The surface this antibody fragment covers on CopZ, a copper chaperone from Sporomusa, has two parts. One is a stretch of loop presenting a proline, an asparagine and a cysteine, with a tyrosine and some acidic residues nearby. The other is a neighbouring helix, where a leucine and a methionine form a greasy patch beside an arginine.

Target sequence: MGPRYMIDNSKINFTLTVEGMTCEHCKNTVESKIIALYGVDSAVADLATKTLKVDFDPNCITLRDIMAAISEEGYSADL

Starting Fv: VH: EVQLVESGGGLVKPGGSLRLSCAASGYSIDDFAIHWVRQAPGKGLEWIGYIYLGAGKTHYNEKFKTRFTISVDKAKNSAYLQMNSLRAEDTAVYYCTRIESRILAFAYWGQGTLVTVSS VL: DIQMTQSPSSLSASVGDRVTITCRASEDIYNLAAWYQQKPGKVPKLLIYDANKLQTGVPSRFSGTGSGTDYTLTISSLQPEDVATYFCQQAVEYPLTFGQGTKLEIK

Modelled complex:
Amino acid sequence: MGPRYMIDNSKINFTLTVEGMTCEHCKNTVESKIIALYGVDSAVADLATKTLKVDFDPNCITLRDIMAAISEEGYSADL
Amino acid sequence: EVQLVESGGGLVKPGGSLRLSCAASGYSIDDFAIHWVRQAPGKGLEWIGYIYLGAGKTHYNEKFKTRFTISVDKAKNSAYLQMNSLRAEDTAVYYCTRIESRILAFAYWGQGTLVTVSS
Amino acid sequence: DIQMTQSPSSLSASVGDRVTITCRASEDIYNLAAWYQQKPGKVPKLLIYDANKLQTGVPSRFSGTGSGTDYTLTISSLQPEDVATYFCQQAVEYPLTFGQGTKLEIK
């Protein structure tokens, strides 16, 4: 954990729409995959809205990396 | 406050090598990635790569990764760009840069150091 | 790699004019666009990040907008000190890439 948690930033959340996330198992799969990525600070999915809120450290990881990880699990992500 | 100072530029012949330095002050290089960006005279900006000591990560633009190596010396709070097999098209001002917190955009720039590759 | 294409490549305007500079990405960059100002003989300075957010210390006459592949930097009332080359940058993936620049002059 780096000092980024201690420094205010201009991004609160980065919200993705995740197509195909229809059940609790799907939600848990997506959350578990994304939170395990180095540089992801939080990943919270919502089945009702089909969204994933992600907070990440741009020193470590990019939005493209996160979207690719969701795609690897068989889901489709968009902003 | 946060300052980045490049040094080590100069004239070098094609095929030669040069090591540039980036001295950081006002923060620890453990805490943020240091990026290298270059600008050929009268041209645009080109991203070279970064090193993030805190995460043990390095990333290179594929264009440079066989000839350029980025490293750090934590004790000196400094990063380095080792450039080998230099060519005329490597002539540029070389900057070290750093992002602001949680934004992948370059808020802090050094003054640059000129590298001229010529016979 | 994501290609960033700026237009126009150069532009002349009068003090007080509204100036727009555009940048087109070769694919969606999800509002992860930054804009830089480089005055003659100076280093680049960050103006805008996340397409529309103003960096600290940047005059409010600068603004950004856009979505998808199309992004715009606007200077609402051009000042003499705004003579510079302006660059856009995408921040969605490595390698980070910049537009080729737009040179702005006072006529």
């Amino acid at each position: 954990m780096g000092p980024r948690y201690m420094i205010d930033n201009s991004k609160i959340n980065f919200t993705l729409t995740v197509e195909g996330m229809t059940c609790e198992h799907c939600k848990n799969t997506v959350e578990s995959k994304i939170i395990a990525l180095y540089g992801v600070d939080s990943a919270v999915a919502d089945l009702a809205t089909k969204t994933l809120k992600v907070d990440f450290d741009p020193n470590c990881i990019t939005l493209r990396d996160i979207m690719a990880a969701i795609s690897e699990e068989g889901y489709s992500a968009d902003l | 406050e946060v300052q980045l100072v490049e040094s080590g530029g100069g004239l070098v012949k094609p095929g030669g090598s040069l090591r540039l330095s980036c001295a950081a002050s006002g923060y620890s290089i453990d805490d943020f990635a240091i990026h290298w960006v270059r600008q050929a005279p009268g041209k645009g900006l080109e991203w070279i790569g970064y090193i993030y000591l805190g995460a043990g990560k390095t990333h290179y633009n594929e264009k440079f990764k066989t000839r350029f190596t980025i490293s750090v010396d934590k004790a000196k709070n400094s990063a380095y760009l080792q450039m080998n097999s230099l060519r005329a098209e490597d002539t540029a001002v070389y900057y070290c840069t750093r992002i602001e917190s949680r934004i992948l955009a370059f808020a802090y720039w050094g003054q640059g150091t000129l590298v001229t590759v010529s016979s | 790699d994501i290609q960033m294409t700026q237009s126009p490549s150069s532009l002349s305007a009068s003090v007080g004019d509204r100036v727009t500079i555009t940048c087109r990405a070769s694919e969606d960059i999800y509002n992860l666009a930054a804009w830089y100002q480089q005055k003659p003989g100076k280093v680049p300075k960050l103006l805008i990040y996340d397409a529309n957010k103003l960096q600290t210390g940047v005059p409010s006459r600068f603004s950004g907008t856009g979505s998808g592949t199309d992004y715009t930097l606007t200077i609402s009332s051009l000042q003499p000190e705004d003579v510079a080359t302006y660059f856009c940058q995408q921040a969605v993936e490595y390698p980070l890439t910049f537009g080729q620049g737009t040179k702005l002059e006072i006529k």

The structures here, and every verdict on whether binding rises, falls or holds, come from computation rather than measurement. Numbering runs sequentially along each chain and follows no antibody scheme. Binder residues are marked HC or LC for heavy or light chain, and unmarked residues belong to the target.

In the starting model, the heavy chain takes the loop. HC Ala33 makes a backbone hydrogen bond to Asn59, HC Tyr52 lies against Asn59 and Cys60, and HC Ile99 meets Pro58 and Asn59. HC Arg102 forms salt bridges with Asp41 and Asp55. The light chain takes the helix, with LC Tyr30, LC Leu32 and LC Val92 around Leu63, and LC Glu27 and LC Glu93 paired with Arg64. This design is the first incumbent, the best so far, on which each variant is built and against which it is judged.

With HC A55F + LC L32R + LC Y49L, binding would probably be severely compromised. HC Ala55 originally rests against Tyr38, LC Leu32 contacts Phe14 and Leu63, and framework residue LC Tyr49 has no consistent partner. The variant yields no reliable docked structure, so its contacts cannot be read. Putting a charged arginine against two hydrophobic side chains is a plausible cost, though the much bulkier phenylalanine could also be responsible.

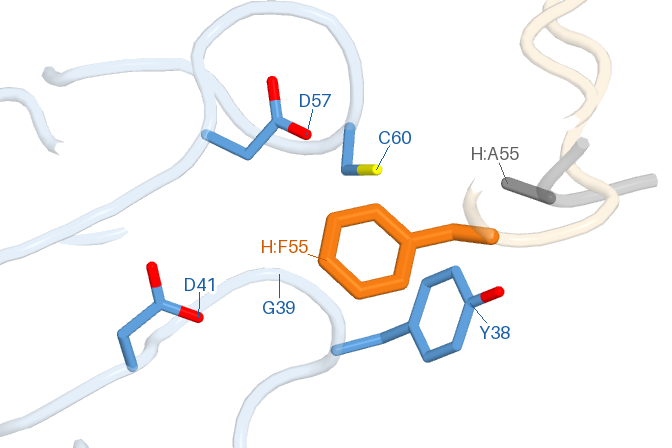
HC A55F is shown near Tyr38, Asp57 and Cys60, with the old side chain in gray, the new one in orange and target residues in blue. The close-ups each come from a single predicted structure, whose polar contacts are dashed; the text goes by what most predictions agree on, which may be fewer bonds.

Next comes HC G54T + LC E27Y + LC E93Q, predicted to be a far looser binder than the incumbent. HC Gly54 only grazes Tyr38, but both light chain glutamates form salt bridges with Arg64, and neither tyrosine nor glutamine carries the charge to replace them. The model cannot settle on a binding mode. Losing both partners of Arg64 is a reasonable explanation, although the threonine's part is unknown.

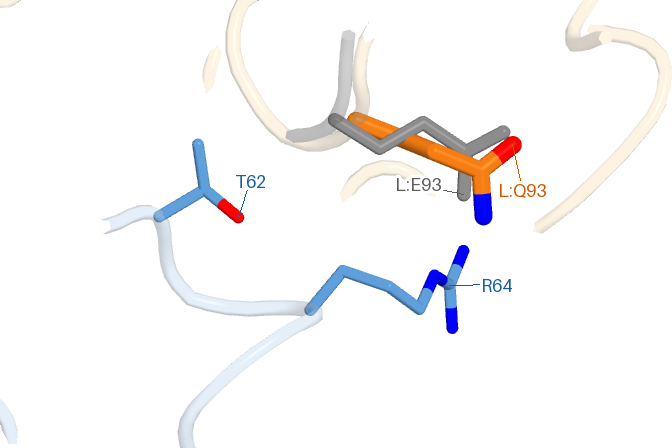
LC E93Q is shown beside Thr62 and Arg64, with the variant laid onto the earlier design's pose.

For HC Y52R + HC K57T + LC E93M, the computed result is a loss, and the antibody docks differently. HC Arg52 gives up the tyrosine's contacts with Asn59 and Cys60, instead pairing with Asp41, touching Asp57 and hydrogen bonding to the backbone of Ser10 and Phe56. HC position 57 moves from Tyr38 to Asp41, while LC Met93 leaves Arg64 for Lys33, Ala36 and Leu37. A new salt bridge can look attractive, but this one comes with abandoning the original grip on both loop and helix.

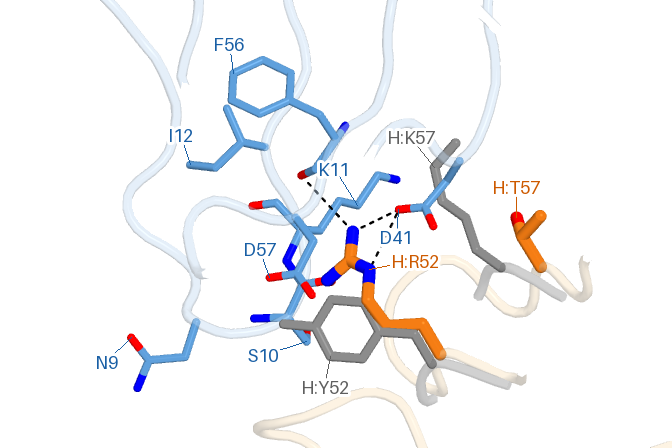
HC Y52R + HC K57T is shown near Ser10, Asp41, Phe56 and Asp57, with the old binder laid onto the new pose.

Predicted affinity for HC D31F + HC I99V + LC D28W is sharply reduced. Beforehand, HC Asp31 just brushes Asn59, HC Ile99 sits against Pro58 and Asn59, and LC Asp28 lies close to the like charge of Asp78. Removing that repulsion might be expected to help, yet no dependable complex emerges. The two large aromatics may be hard to accommodate, or the shorter valine may support the loop less well.

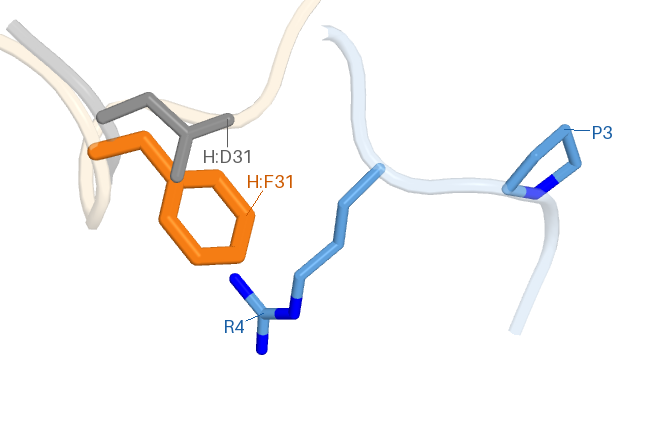
HC D31F is shown with Pro3 and Arg4 of the target.

Making HC I99A + LC E93K would probably weaken binding greatly. Alanine removes most of the side chain that meets Pro58 and Asn59, and lysine puts a positive charge where a glutamate pairs with Arg64. With no trustworthy structure, the two effects cannot be separated. Still, every replacement of LC Glu93 so far has been part of a losing variant, which suggests that its charge matters.

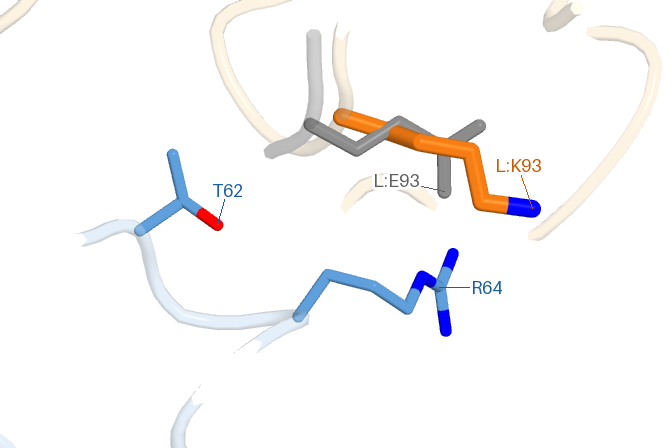
LC E93K is shown beside Thr62 and Arg64, with the variant laid onto the earlier design's pose.

HC Y52L + HC I99F + LC D50E is modelled as a much looser binder. LC Asp50 has no stable contact to lose, whereas both heavy chain positions touch Asn59. One loses its flat ring and the other gains a ring, which may spoil the fit around the loop from two sides. That remains an inference, since the variant finds no convincing placement on the target.

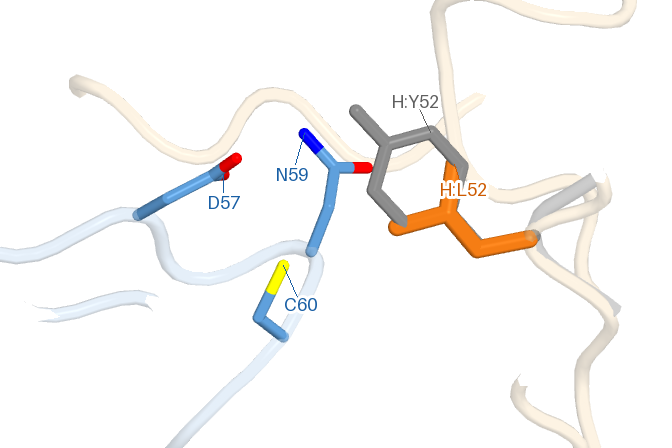
HC Y52L is shown near Asp57, Asn59 and Cys60, with the variant laid onto the earlier design's pose.

The single substitution HC K57L gives a predicted gain. The lysine in this CDR-H2 position lies against Tyr38 without forming a salt bridge, and the leucine contacts Cys60 instead. A nonpolar side chain suits the cysteine, and it probably costs less to bury than an unpaired charge. Since nothing else changes, the credit belongs to this substitution, and the variant becomes the incumbent.

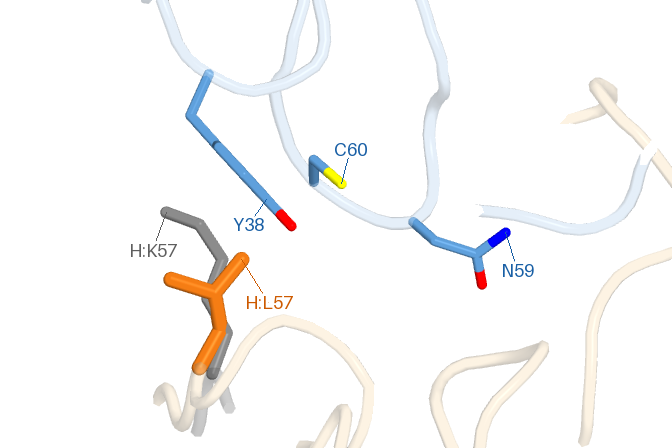
HC K57L is shown with Tyr38, Asn59 and Cys60.

Computed affinity for HC I99R + HC R102G is greatly improved. Both positions are in CDR-H3. Where the isoleucine simply lies against Pro58 and Asn59, HC Arg99 donates a hydrogen bond to the backbone of Pro58. HC Arg102, which in the incumbent pairs with Asp41 and touches Asp57, becomes a glycine that only skims the segment from Asn9 to Ile12.

Contacts also appear at unchanged positions. HC Tyr50 hydrogen bonds to the backbone of Asn59, HC Ser101 to the backbone of Asn9, and HC Leu104 meets Ile12. Perhaps the small, flexible glycine lets CDR-H3 settle against the target while the new arginine anchors it, more than repaying the lost salt bridge. Neither substitution is tested alone, and the pair is carried forward together.

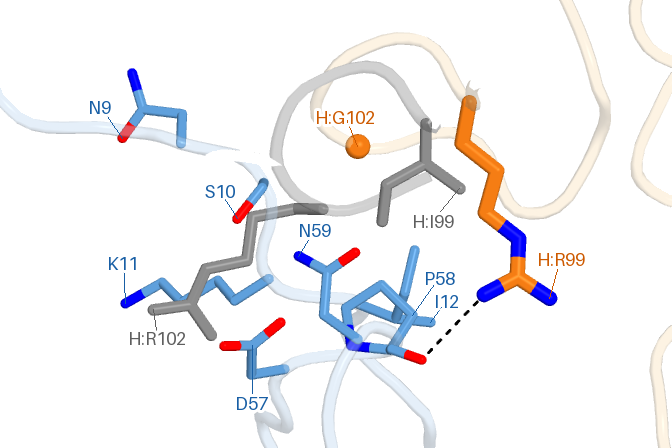
HC I99R + HC R102G is shown with the target segments Asn9 to Ile12 and Asp57 to Asn59.

Introducing LC A91S would probably leave binding about where it is. Neither the alanine nor the serine at this CDR-L3 position makes a lasting contact with the target, so the added hydroxyl has no evident partner there. The incumbent stays.

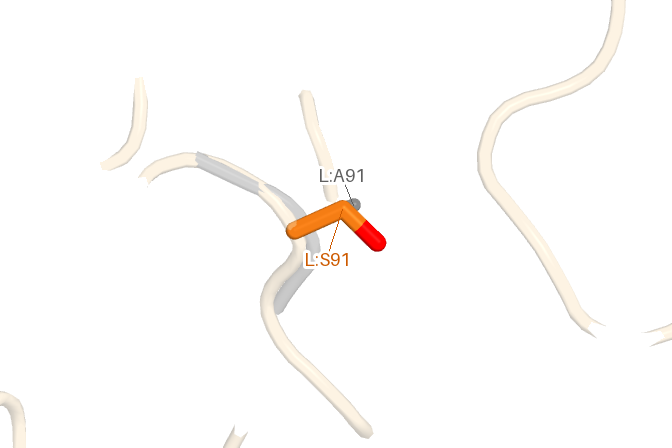
LC A91S is shown, with no target residue close enough to be drawn.

HC D31L + HC A33T + HC I103V is expected to bind more loosely than the incumbent. HC Thr33 keeps the alanine's contacts with Asn59 and adds another hydrogen bond to it, but the bond from HC Tyr50 to the Asn59 backbone disappears. HC Leu31 makes only glancing contact with Ile7, Asn9 and Asn59, and HC position 103 grazes Ile12 both before and after. The branched threonine may disturb the arrangement around Asn59, though the other substitutions could contribute. An extra hydrogen bond at one position needs to be weighed against what its neighbours lose.

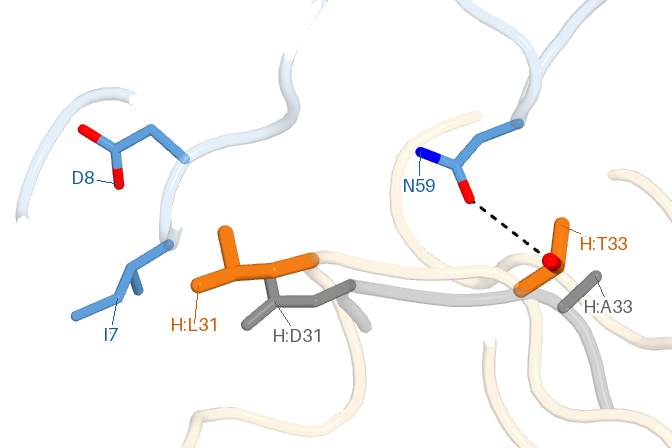
HC D31L + HC A33T is shown near Ile7, Asp8 and Asn59.

With HC Y52F + HC S101L + LC V92F, the prediction is a gain. HC Phe52 retains the contacts with Asn59 and Cys60, so the ring appears sufficient without the hydroxyl. HC Leu101 trades the serine's hydrogen bonds to the backbone of Asn9 and Ser10 for packing against those residues. In CDR-L3, LC Phe92 keeps the valine's contact with Leu63 and its backbone hydrogen bond with Arg64, and now also lies against Arg64 and Met67. Broader coverage of the greasy helix is an appealing explanation, but it is not isolated. All three substitutions enter the new incumbent.

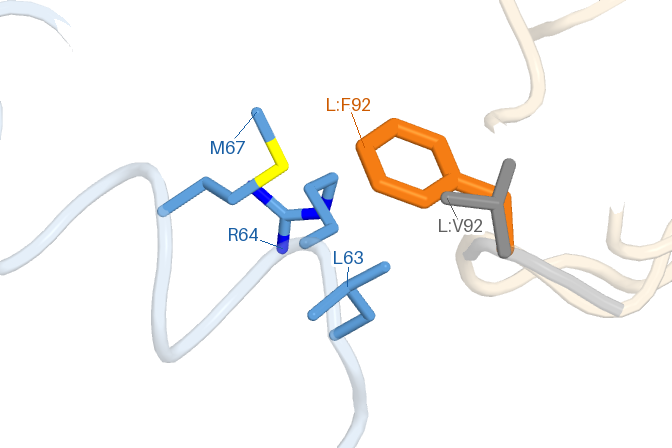
LC V92F is shown with Leu63, Arg64 and Met67.

Predicted affinity for HC L53A is essentially unaltered. This CDR-H2 position has no regular contact with the target as either leucine or alanine. A backbone hydrogen bond appears between HC Asp31 and Asn59, but it brings no clear benefit, and the substitution is not kept.

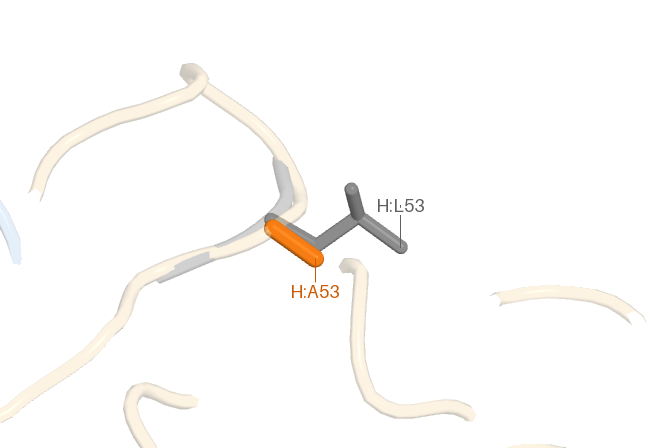
HC L53A is shown, with no target residue near enough to appear.

If HC A55G + HC L101S were made, binding would probably be much the same. Glycine loses most of the alanine's contact with Tyr38, while the restored serine regains its hydrogen bonds to the backbone of Asn9 and Ser10. Either both changes matter little or they offset each other. The incumbent is retained.

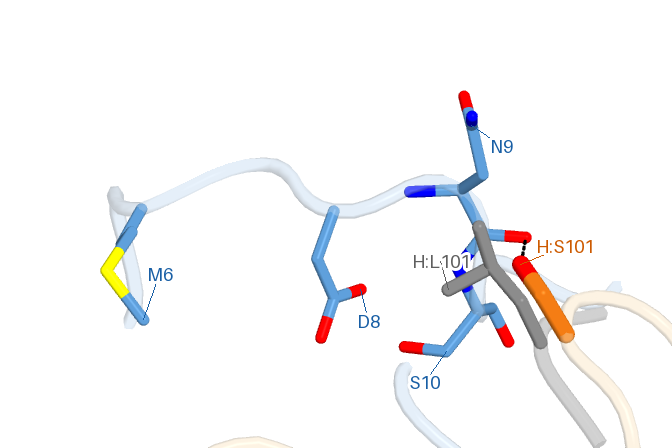
HC L101S is shown with Met6, Asp8, Asn9 and Ser10.

HC A33G + HC L101S is modelled as about as tight a binder as the incumbent. HC Gly33 no longer has a methyl group to set against Asn59, but its backbone hydrogen bond survives. HC Ser101 again replaces the leucine's packing on Ser10 with polar contacts to the backbone there and at Asn9. This variant is not adopted either.

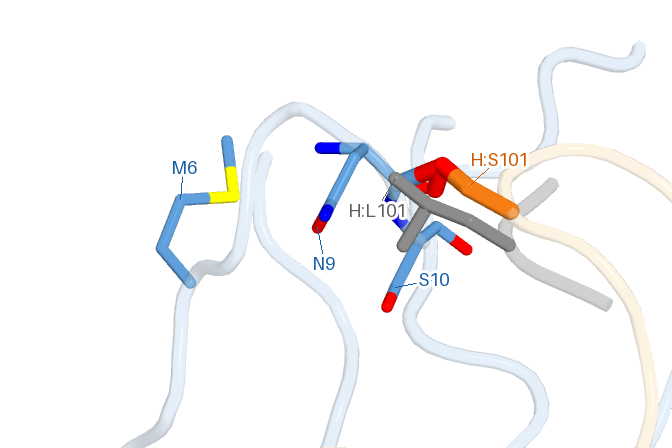
HC L101S is shown beside Met6, Asn9 and Ser10.

For HC A33G alone, the computed result is parity, so the incumbent stands. The backbone hydrogen bond to Asn59 persists and the methyl contact goes, apparently at little cost. This also helps interpret the preceding variant: since the glycine is roughly neutral with or without HC L101S, serine and leucine seem about equally suitable at HC position 101. The earlier three-substitution gain therefore more likely comes from LC V92F, HC Y52F or both.

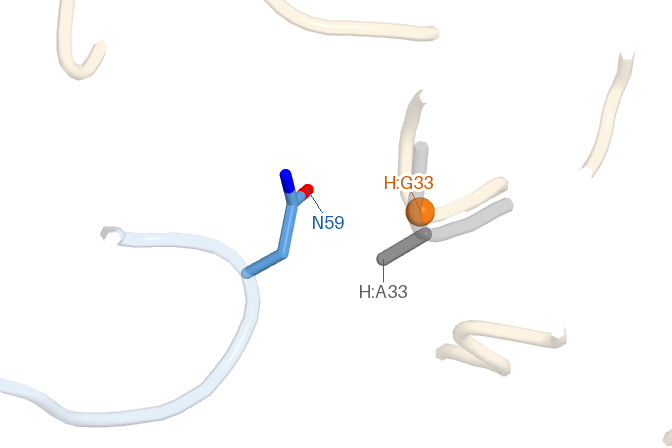
HC A33G is shown beside Asn59.

The best design overall carries HC Y52F + HC K57L + HC I99R + HC S101L + HC R102G + LC V92F. It is predicted to bind far better than the starting Fv, and its interface is modelled with confidence.

Final Fv: VH: EVQLVESGGGLVKPGGSLRLSCAASGYSIDDFAIHWVRQAPGKGLEWIGYIFLGAGLTHYNEKFKTRFTISVDKAKNSAYLQMNSLRAEDTAVYYCTRRELGILAFAYWGQGTLVTVSS VL: DIQMTQSPSSLSASVGDRVTITCRASEDIYNLAAWYQQKPGKVPKLLIYDANKLQTGVPSRFSGTGSGTDYTLTISSLQPEDVATYFCQQAFEYPLTFGQGTKLEIK

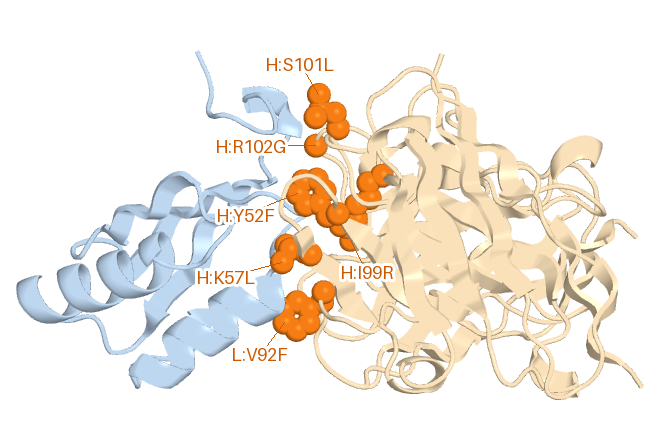
The whole final complex is shown with the target in pale blue, the binder in pale orange and the side chains that differ from the start as orange spheres.

On the loop from Pro58 to Cys60, the predictions favor backbone hydrogen bonds surrounded by nonpolar contacts. That means a small residue, alanine or glycine, at HC 33 to meet Asn59, an aromatic ring at HC 52, and leucine at HC 57 against Cys60. In CDR-H3 they favor arginine at HC 99 together with glycine at HC 102, a combination that brings HC Leu104 onto Ile12. HC 101 can meet Asn9 and Ser10 with either serine or leucine.

On the helix, the predictions favor hydrophobic cover for Leu63 and Met67, supplied by LC Tyr30, LC Leu32 and LC Phe92, and an acidic LC 93 facing Arg64. Changes at LC 91 and HC 53, which make no steady contact with the target, offer little. The substitutions to be wary of, all seen only in combinations, are those that remove or reverse the charge facing Arg64, put a charge against Phe14 and Leu63, strip the ring from HC 52, or add bulk at HC 31, HC 33 or HC 55.